Client: My target is a putative quinol monooxygenase from Actinomycetes. The site mixes charged side chains with greasy ones where a helix runs into a loop, so a binder has to bury the hydrophobic parts without stranding polar groups. I am starting from a nanobody.

Target sequence: MSYVVRATWTSTADSVDVIGEVLRELAPLSRQEPGNELYVVHQEPNQPLVFHLFEVYTDEEAYRAHGESDHFQRLAVEKAIPILKSREREFHLTLDF

Starting nanobody: QVQLQESGGGLVQPGGSLRLSCIASGRTSGITQLGWFRQVPGKERTFVSGIIARNDDTYYVNSVKGRFTISRDRAKNTVYLQMNSLKPEDTAVYYCAAYIVEPERRYWGQGTQVTVSS

Co-folded model of the target and the binder:
Amino acid sequence: MSYVVRATWTSTADSVDVIGEVLRELAPLSRQEPGNELYVVHQEPNQPLVFHLFEVYTDEEAYRAHGESDHFQRLAVEKAIPILKSREREFHLTLDF
Amino acid sequence: QVQLQESGGGLVQPGGSLRLSCIASGRTSGITQLGWFRQVPGKERTFVSGIIARNDDTYYVNSVKGRFTISRDRAKNTVYLQMNSLKPEDTAVYYCAAYIVEPERRYWGQGTQVTVSS
Repeated sequence: MSYVVRATWTSTADSVDVIGEVLRELAPLSRQEPGNELYVVHQEPNQPLVFHLFEVYTDEEAYRAHGESDHFQRLAVEKAIPILKSREREFHLTLDF
Repeated sequence: QVQLQESGGGLVQPGGSLRLSCIASGRTSGITQLGWFRQVPGKERTFVSGIIARNDDTYYVNSVKGRFTISRDRAKNTVYLQMNSLKPEDTAVYYCAAYIVEPERRYWGQGTQVTVSS
């Protein structure tokens, strides 16, 4: 059973390039975390200011470790999150089918 | 409880310069980013420039790169925005902003008007 995070980062026309640059660096670093199973940044074709993050971790403790990591603190907490228009997260568990 | 006070706005001709100042007071030790946003009437506040509190790294929206410079004086708890080569599209109310992680919260100053007009 894995821990699923669905995040939505909404930028503005002025911030979108900064947010994109952050995610370009953050995604590969997040994928290298021992507890990360998947990290996919995606967008609807007609919504270029909205970034969707589909993230899977081995458990909730691995997700907390992601939030405490140096790369998340430096790139997301210090740089991107303060300038987002909005940030939303949903938490789910995988089913063993 | 962070209080922010901007100053330095005014009327200037295209190509001119202004320097904005923002003094931070209150519980400033938790601030992770200081920065500037701007707002045109009828629109949302939008990002202009930020400075990372830990290491003073700076970054800018593309439309102001090369023209605006953010800096700070740690001893005076003051952040500055030097605005050069001003254009009419820079006309806005400029807000100083402080971001705190725990709890996640953004604090605003009252704003200072910048008007670029011939």

Consultant: All the structures and binding outcomes here are predictions from modelled interfaces, not measurements. Numbering runs sequentially along each chain, without an antibody scheme. The nanobody's CDRs and framework sit against the target's stretch from V77 to L84, and also reach its D14, D17, V18 and R87. Every edit is in the binder and is compared with the baseline, the best design up to that point.

Client: Is the T32V variant worth synthesizing if I want tighter binding?

Consultant: Yes, likely worth it: the predicted gain is large. In CDR1, T32 only grazes the target's V77, whereas valine rests against the target's E78. Replacing a hydroxyl with a methyl keeps the branched shape and probably suits the carbon portion of that glutamate. T32V enters the baseline.

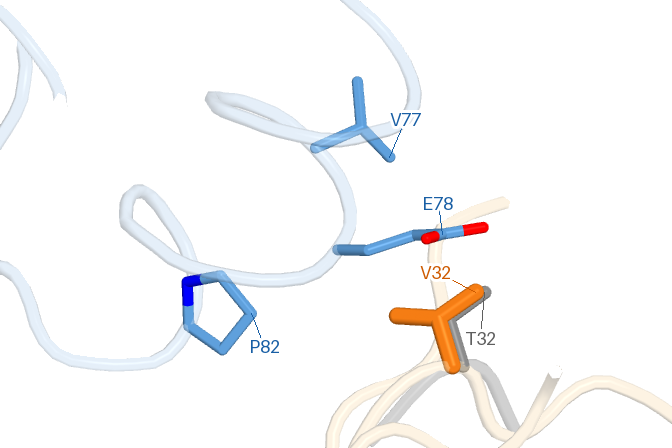
T32V beside the target's V77, E78 and P82, with the old side chain gray, the new one orange and target residues blue. The close-ups each come from a single predicted structure, whose polar contacts are dashed; some don't hold up in repeat predictions, and the text doesn't count them.

Client: Is Y99F favourable or unfavourable?

Consultant: Neither; it is predicted to be neutral. This CDR3 residue lies against the target's I81 and P82 with or without its hydroxyl, so the ring seems to do the work. The baseline keeps tyrosine.

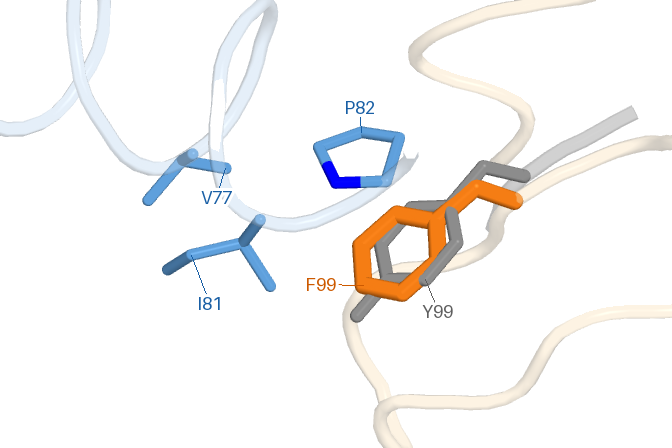
Y99F with the target's V77, I81 and P82.

Client: Good or bad for binding: R106F?

Consultant: Bad, by a large predicted margin. R106 in CDR3 hydrogen-bonds to the backbone of the target's P82 and L84, which a phenylalanine side chain cannot do. That loss is a plausible cause, but the variant's placement is too uncertain to describe its contacts. Arginine stays.

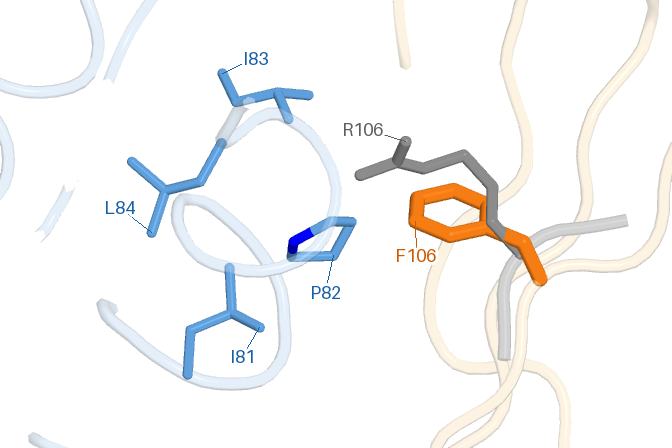
R106F with the target's I81, P82, I83 and L84.

Client: Does R106Y retain, exceed or fall short of the baseline's binding?

Consultant: It is predicted to fall short. Tyrosine touches the target's P82 and hydrogen-bonds to its backbone, but the bond to L84 is gone, and the binder's F37 loses contact with the target's I83. A hydroxyl apparently replaces only part of what arginine's broad guanidinium group offers. The baseline is unchanged.

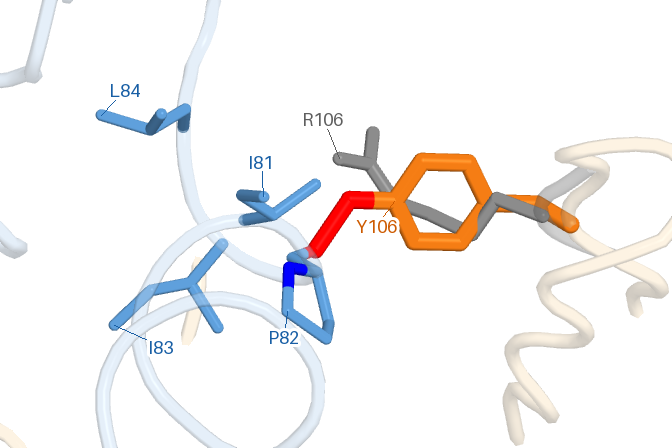
R106Y with the target's I81, P82, I83 and L84.

Client: Does the V32L variant hold onto the target as well as before?

Consultant: No, it is expected to hold less well. Leucine gives up valine's contact with the target's E78 and merely brushes V77, while the salt bridge from the binder's E104 to the target's R87 disappears. With threonine and leucine both behind valine, I infer that the position favours a side chain that is compact as well as nonpolar. Valine remains.

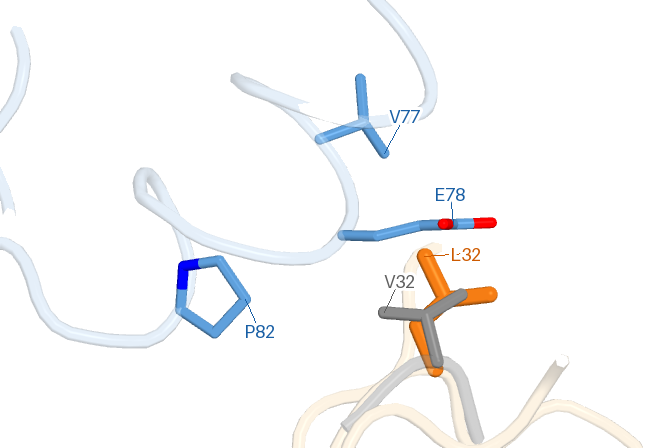
V32L with the target's V77, E78 and P82.

Client: True or false: Q33P strengthens predicted binding.

Consultant: False; computed binding gets much weaker. Q33 in CDR1 hydrogen-bonds to the backbone of the target's E78 and K79 and leans on P82. Proline keeps only the P82 contact. The binder's V32 gains contact with the target's V77, and its R54 a salt bridge to the target's D70, but these evidently do not compensate. The lost amide probably matters, and proline may also strain the loop. We keep glutamine.

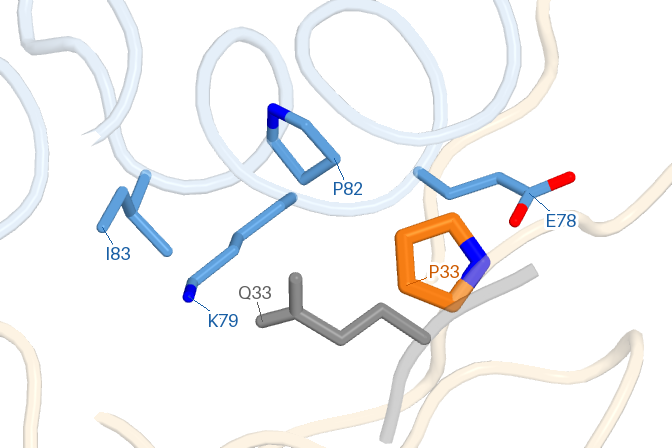
Q33P with the target's E78, K79, P82 and I83.

Client: Would Y59M be worth making for tighter binding?

Consultant: Yes, probably, since predicted binding improves. Y59 in CDR2 touches the target's V18 and K79 and hydrogen-bonds to the K79 backbone. Methionine retains just the packing against K79. A flexible, nonpolar chain may fit more easily along the lysine's carbons, but the shrinking set of contacts does not explain the gain. The baseline becomes T32V+Y59M.

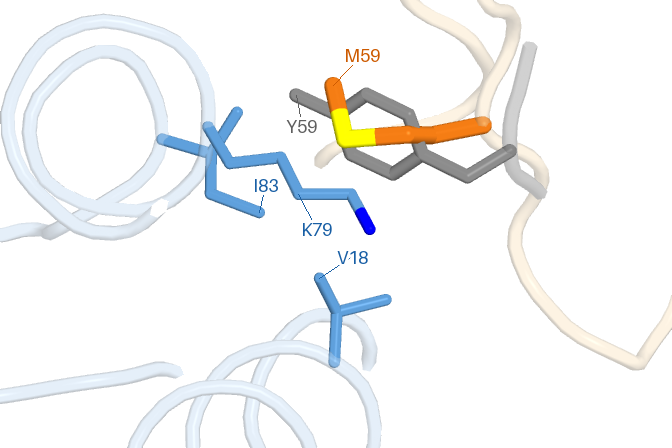
Y59M with the target's V18, K79 and I83.

Client: On that baseline, is Y99F favourable or unfavourable?

Consultant: Neither; it again looks neutral in the prediction. Both rings cover the target's I81 and P82, so the change in CDR2 does not appear to alter what this position needs. Tyrosine stays.

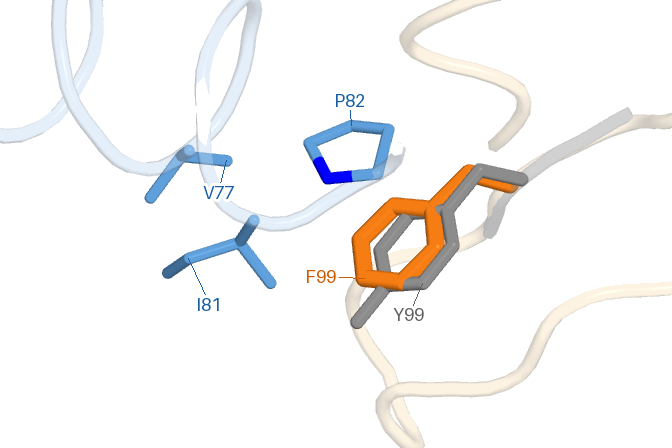
Y99F on the T32V+Y59M baseline, with the target's V77, I81 and P82.

Client: Is V101Y good or bad for binding?

Consultant: Good, according to the prediction. In the current baseline, V101 of CDR3 hardly reaches the target's V77, whereas tyrosine settles against it. The larger side chain probably closes a gap and buries more of that hydrophobic helix residue. The baseline is now T32V+Y59M+V101Y.

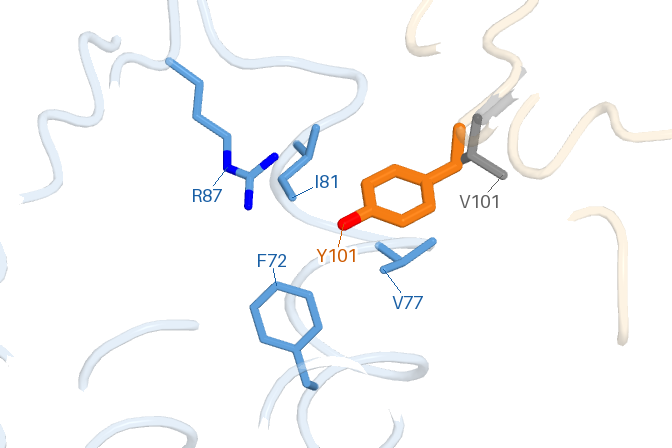
V101Y with the target's F72, V77, I81 and R87.

Client: With that tyrosine nearby, does Y99F retain, exceed or fall short of the baseline's binding?

Consultant: It is predicted to retain it. The contacts with the target's I81 and P82 persist, and the hydroxyl still seems dispensable. With nothing gained, Y99 remains.

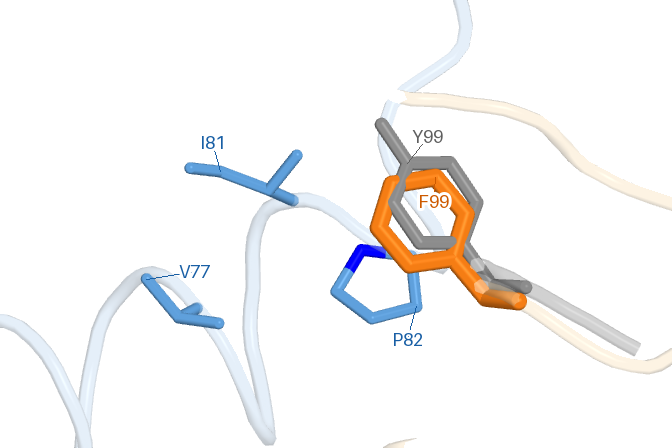
Y99F on the T32V+Y59M+V101Y baseline, with the target's V77, I81 and P82.

Client: If this baseline takes R106F, does it hold on as well as before?

Consultant: No, its modelled hold is weaker. Phenylalanine sits against the target's P82, but arginine's hydrogen bonds to the P82 and L84 backbone vanish. The binder's Q33 also loses its bond to the target's K79 backbone, and its F37 comes away from the target's I83. Ring packing seems a poor substitute for arginine's bonds, which may help seat neighbouring residues too. R106 is kept.

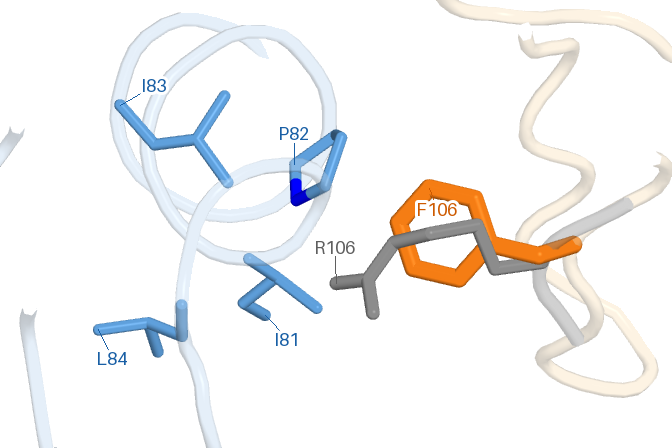
R106F on the T32V+Y59M+V101Y baseline, with the target's I81, P82, I83 and L84.

Client: True or false: P103D strengthens predicted binding.

Consultant: False; the prediction is essentially unchanged. Neither proline nor aspartate makes a lasting target contact from this CDR3 position. The binder's neighbouring E104 loses its salt bridge to the target's R87 at no evident cost, so that particular pairing may not be essential. Proline stays.

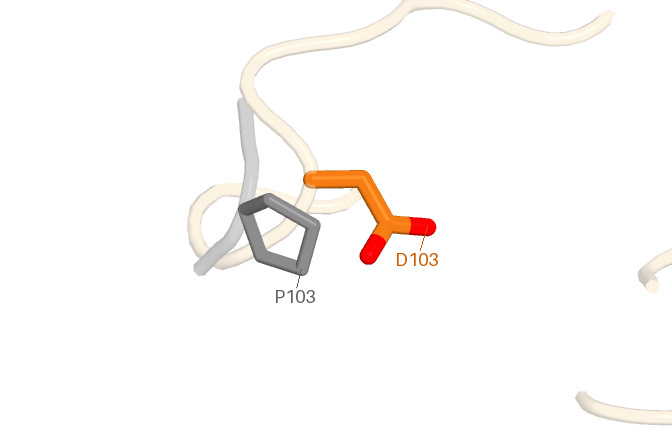
P103D, with no target residue close enough to be drawn.

Client: Is Y99W worth synthesizing for tighter binding?

Consultant: No, it is predicted to bind worse. Tryptophan meets the target's I81 and P82 just as tyrosine does, so the contacts give no explanation. Since phenylalanine is tolerated, my inference is that the bulkier indole fits less comfortably. The baseline stands.

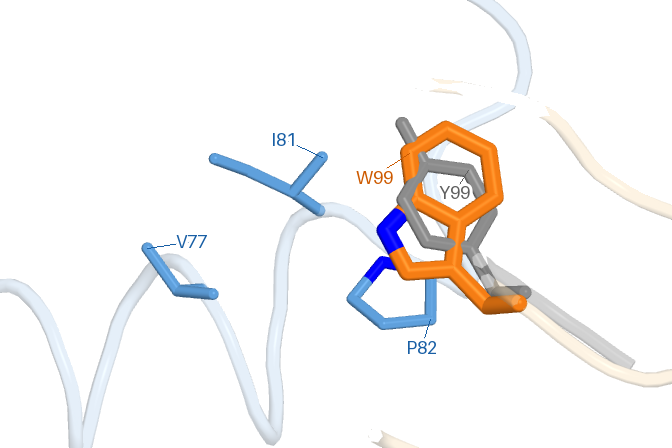
Y99W with the target's V77, I81 and P82.

Client: Is I52K favourable or unfavourable?

Consultant: Strongly unfavourable in the prediction. I52 in CDR2 nestles against the target's E78 and K79. The lysine variant has no reliable modelled arrangement, so any reason is tentative. Although a positive charge might pair with E78, it would also sit near K79 and replace a branched hydrophobic group that probably suits the carbon stems of both. Isoleucine is retained.

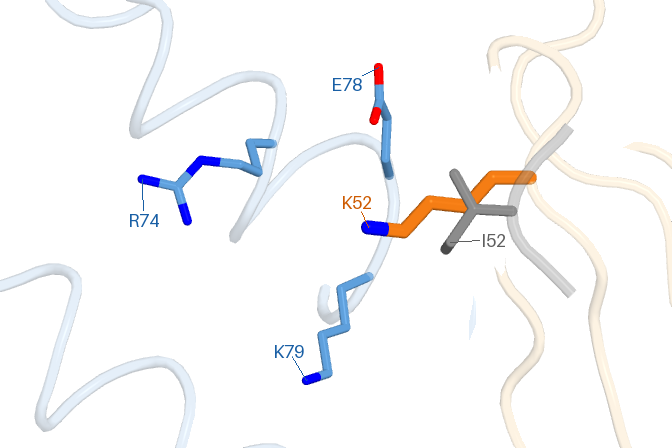
I52K with the target's R74, E78 and K79.

Client: Good or bad for binding: E104Y?

Consultant: Bad, as modelled. In this baseline, E104 of CDR3 forms salt bridges with R87 and R89 on a target strand, while tyrosine finds no stable contact. P103D suggests that the R87 bridge alone can be spared, but removing the negative charge beside these arginines altogether appears costly. Glutamate stays.

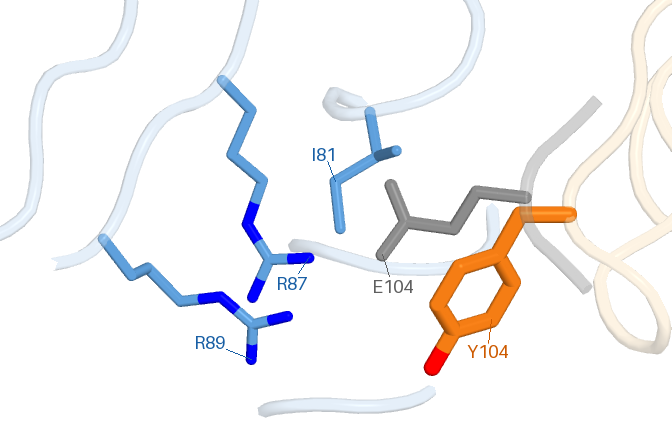
E104Y with the target's I81, R87 and R89.

Client: Does Q33G retain, exceed or fall short of the baseline's binding?

Consultant: It is predicted to fall far short. Glycine loses the hydrogen bonds to the target's E78 and K79 backbone, along with the P82 contact. The binder's R106 picks up a bond to the target's I81 backbone, but its F37 loses the target's I83. Proline and glycine differ greatly in flexibility yet both fare badly, which points to the missing glutamine side chain. Q33 remains.

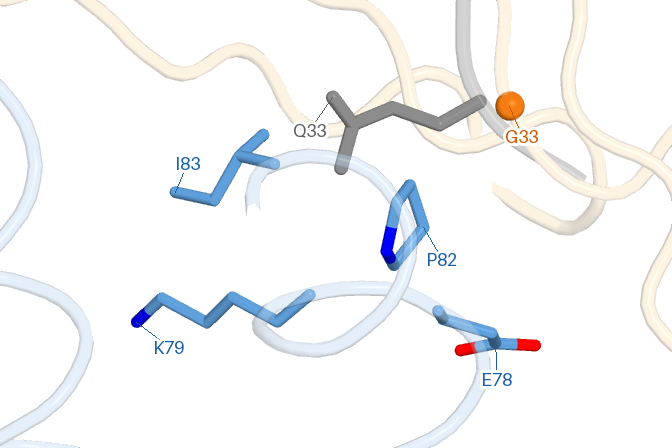
Q33G with the target's E78, K79, P82 and I83.

Client: Which design comes out best overall?

Consultant: T32V+Y59M+V101Y. It is predicted to bind far better than the starting nanobody, and its interface is modelled with confidence.

Final nanobody: QVQLQESGGGLVQPGGSLRLSCIASGRTSGIVQLGWFRQVPGKERTFVSGIIARNDDTMYVNSVKGRFTISRDRAKNTVYLQMNSLKPEDTAVYYCAAYIYEPERRYWGQGTQVTVSS

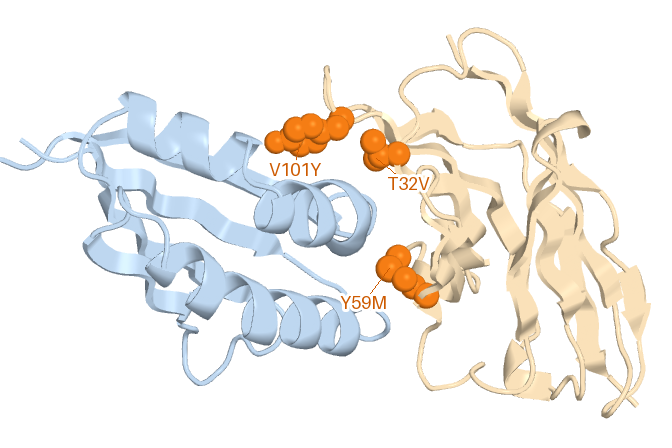
The whole final complex, with the target pale blue, the binder pale orange and the side chains that differ from the start as orange spheres.

Client: So what does this target want from a binder?

Consultant: The predictions favour hydrogen-bond donors for the target's backbone where the helix ends and the loop begins: the binder's Q33 for E78 and K79, and its R106 for P82 and L84. They also favour an acidic side chain at binder position 104, facing the target's R87 and R89.

Around these, they favour well-fitted packing. In the binder, that means compact valine at 32, isoleucine at 52 against the target's E78 and K79, methionine at 59 along K79, tyrosine or phenylalanine at 99 over I81 and P82, and tyrosine at 101 against V77.

Other modelled contacts are untested by edits. The binder's F37 and F47 cover the target's I83, its T46 and V61 meet D14, its N62 hydrogen-bonds to D17, and its E44 and R54 pair with K85 and E78 respectively.

The predictions argue against proline or glycine at binder position 33, aromatic replacements at 104 or 106, lysine at 52, and extra bulk from leucine at 32 or tryptophan at 99.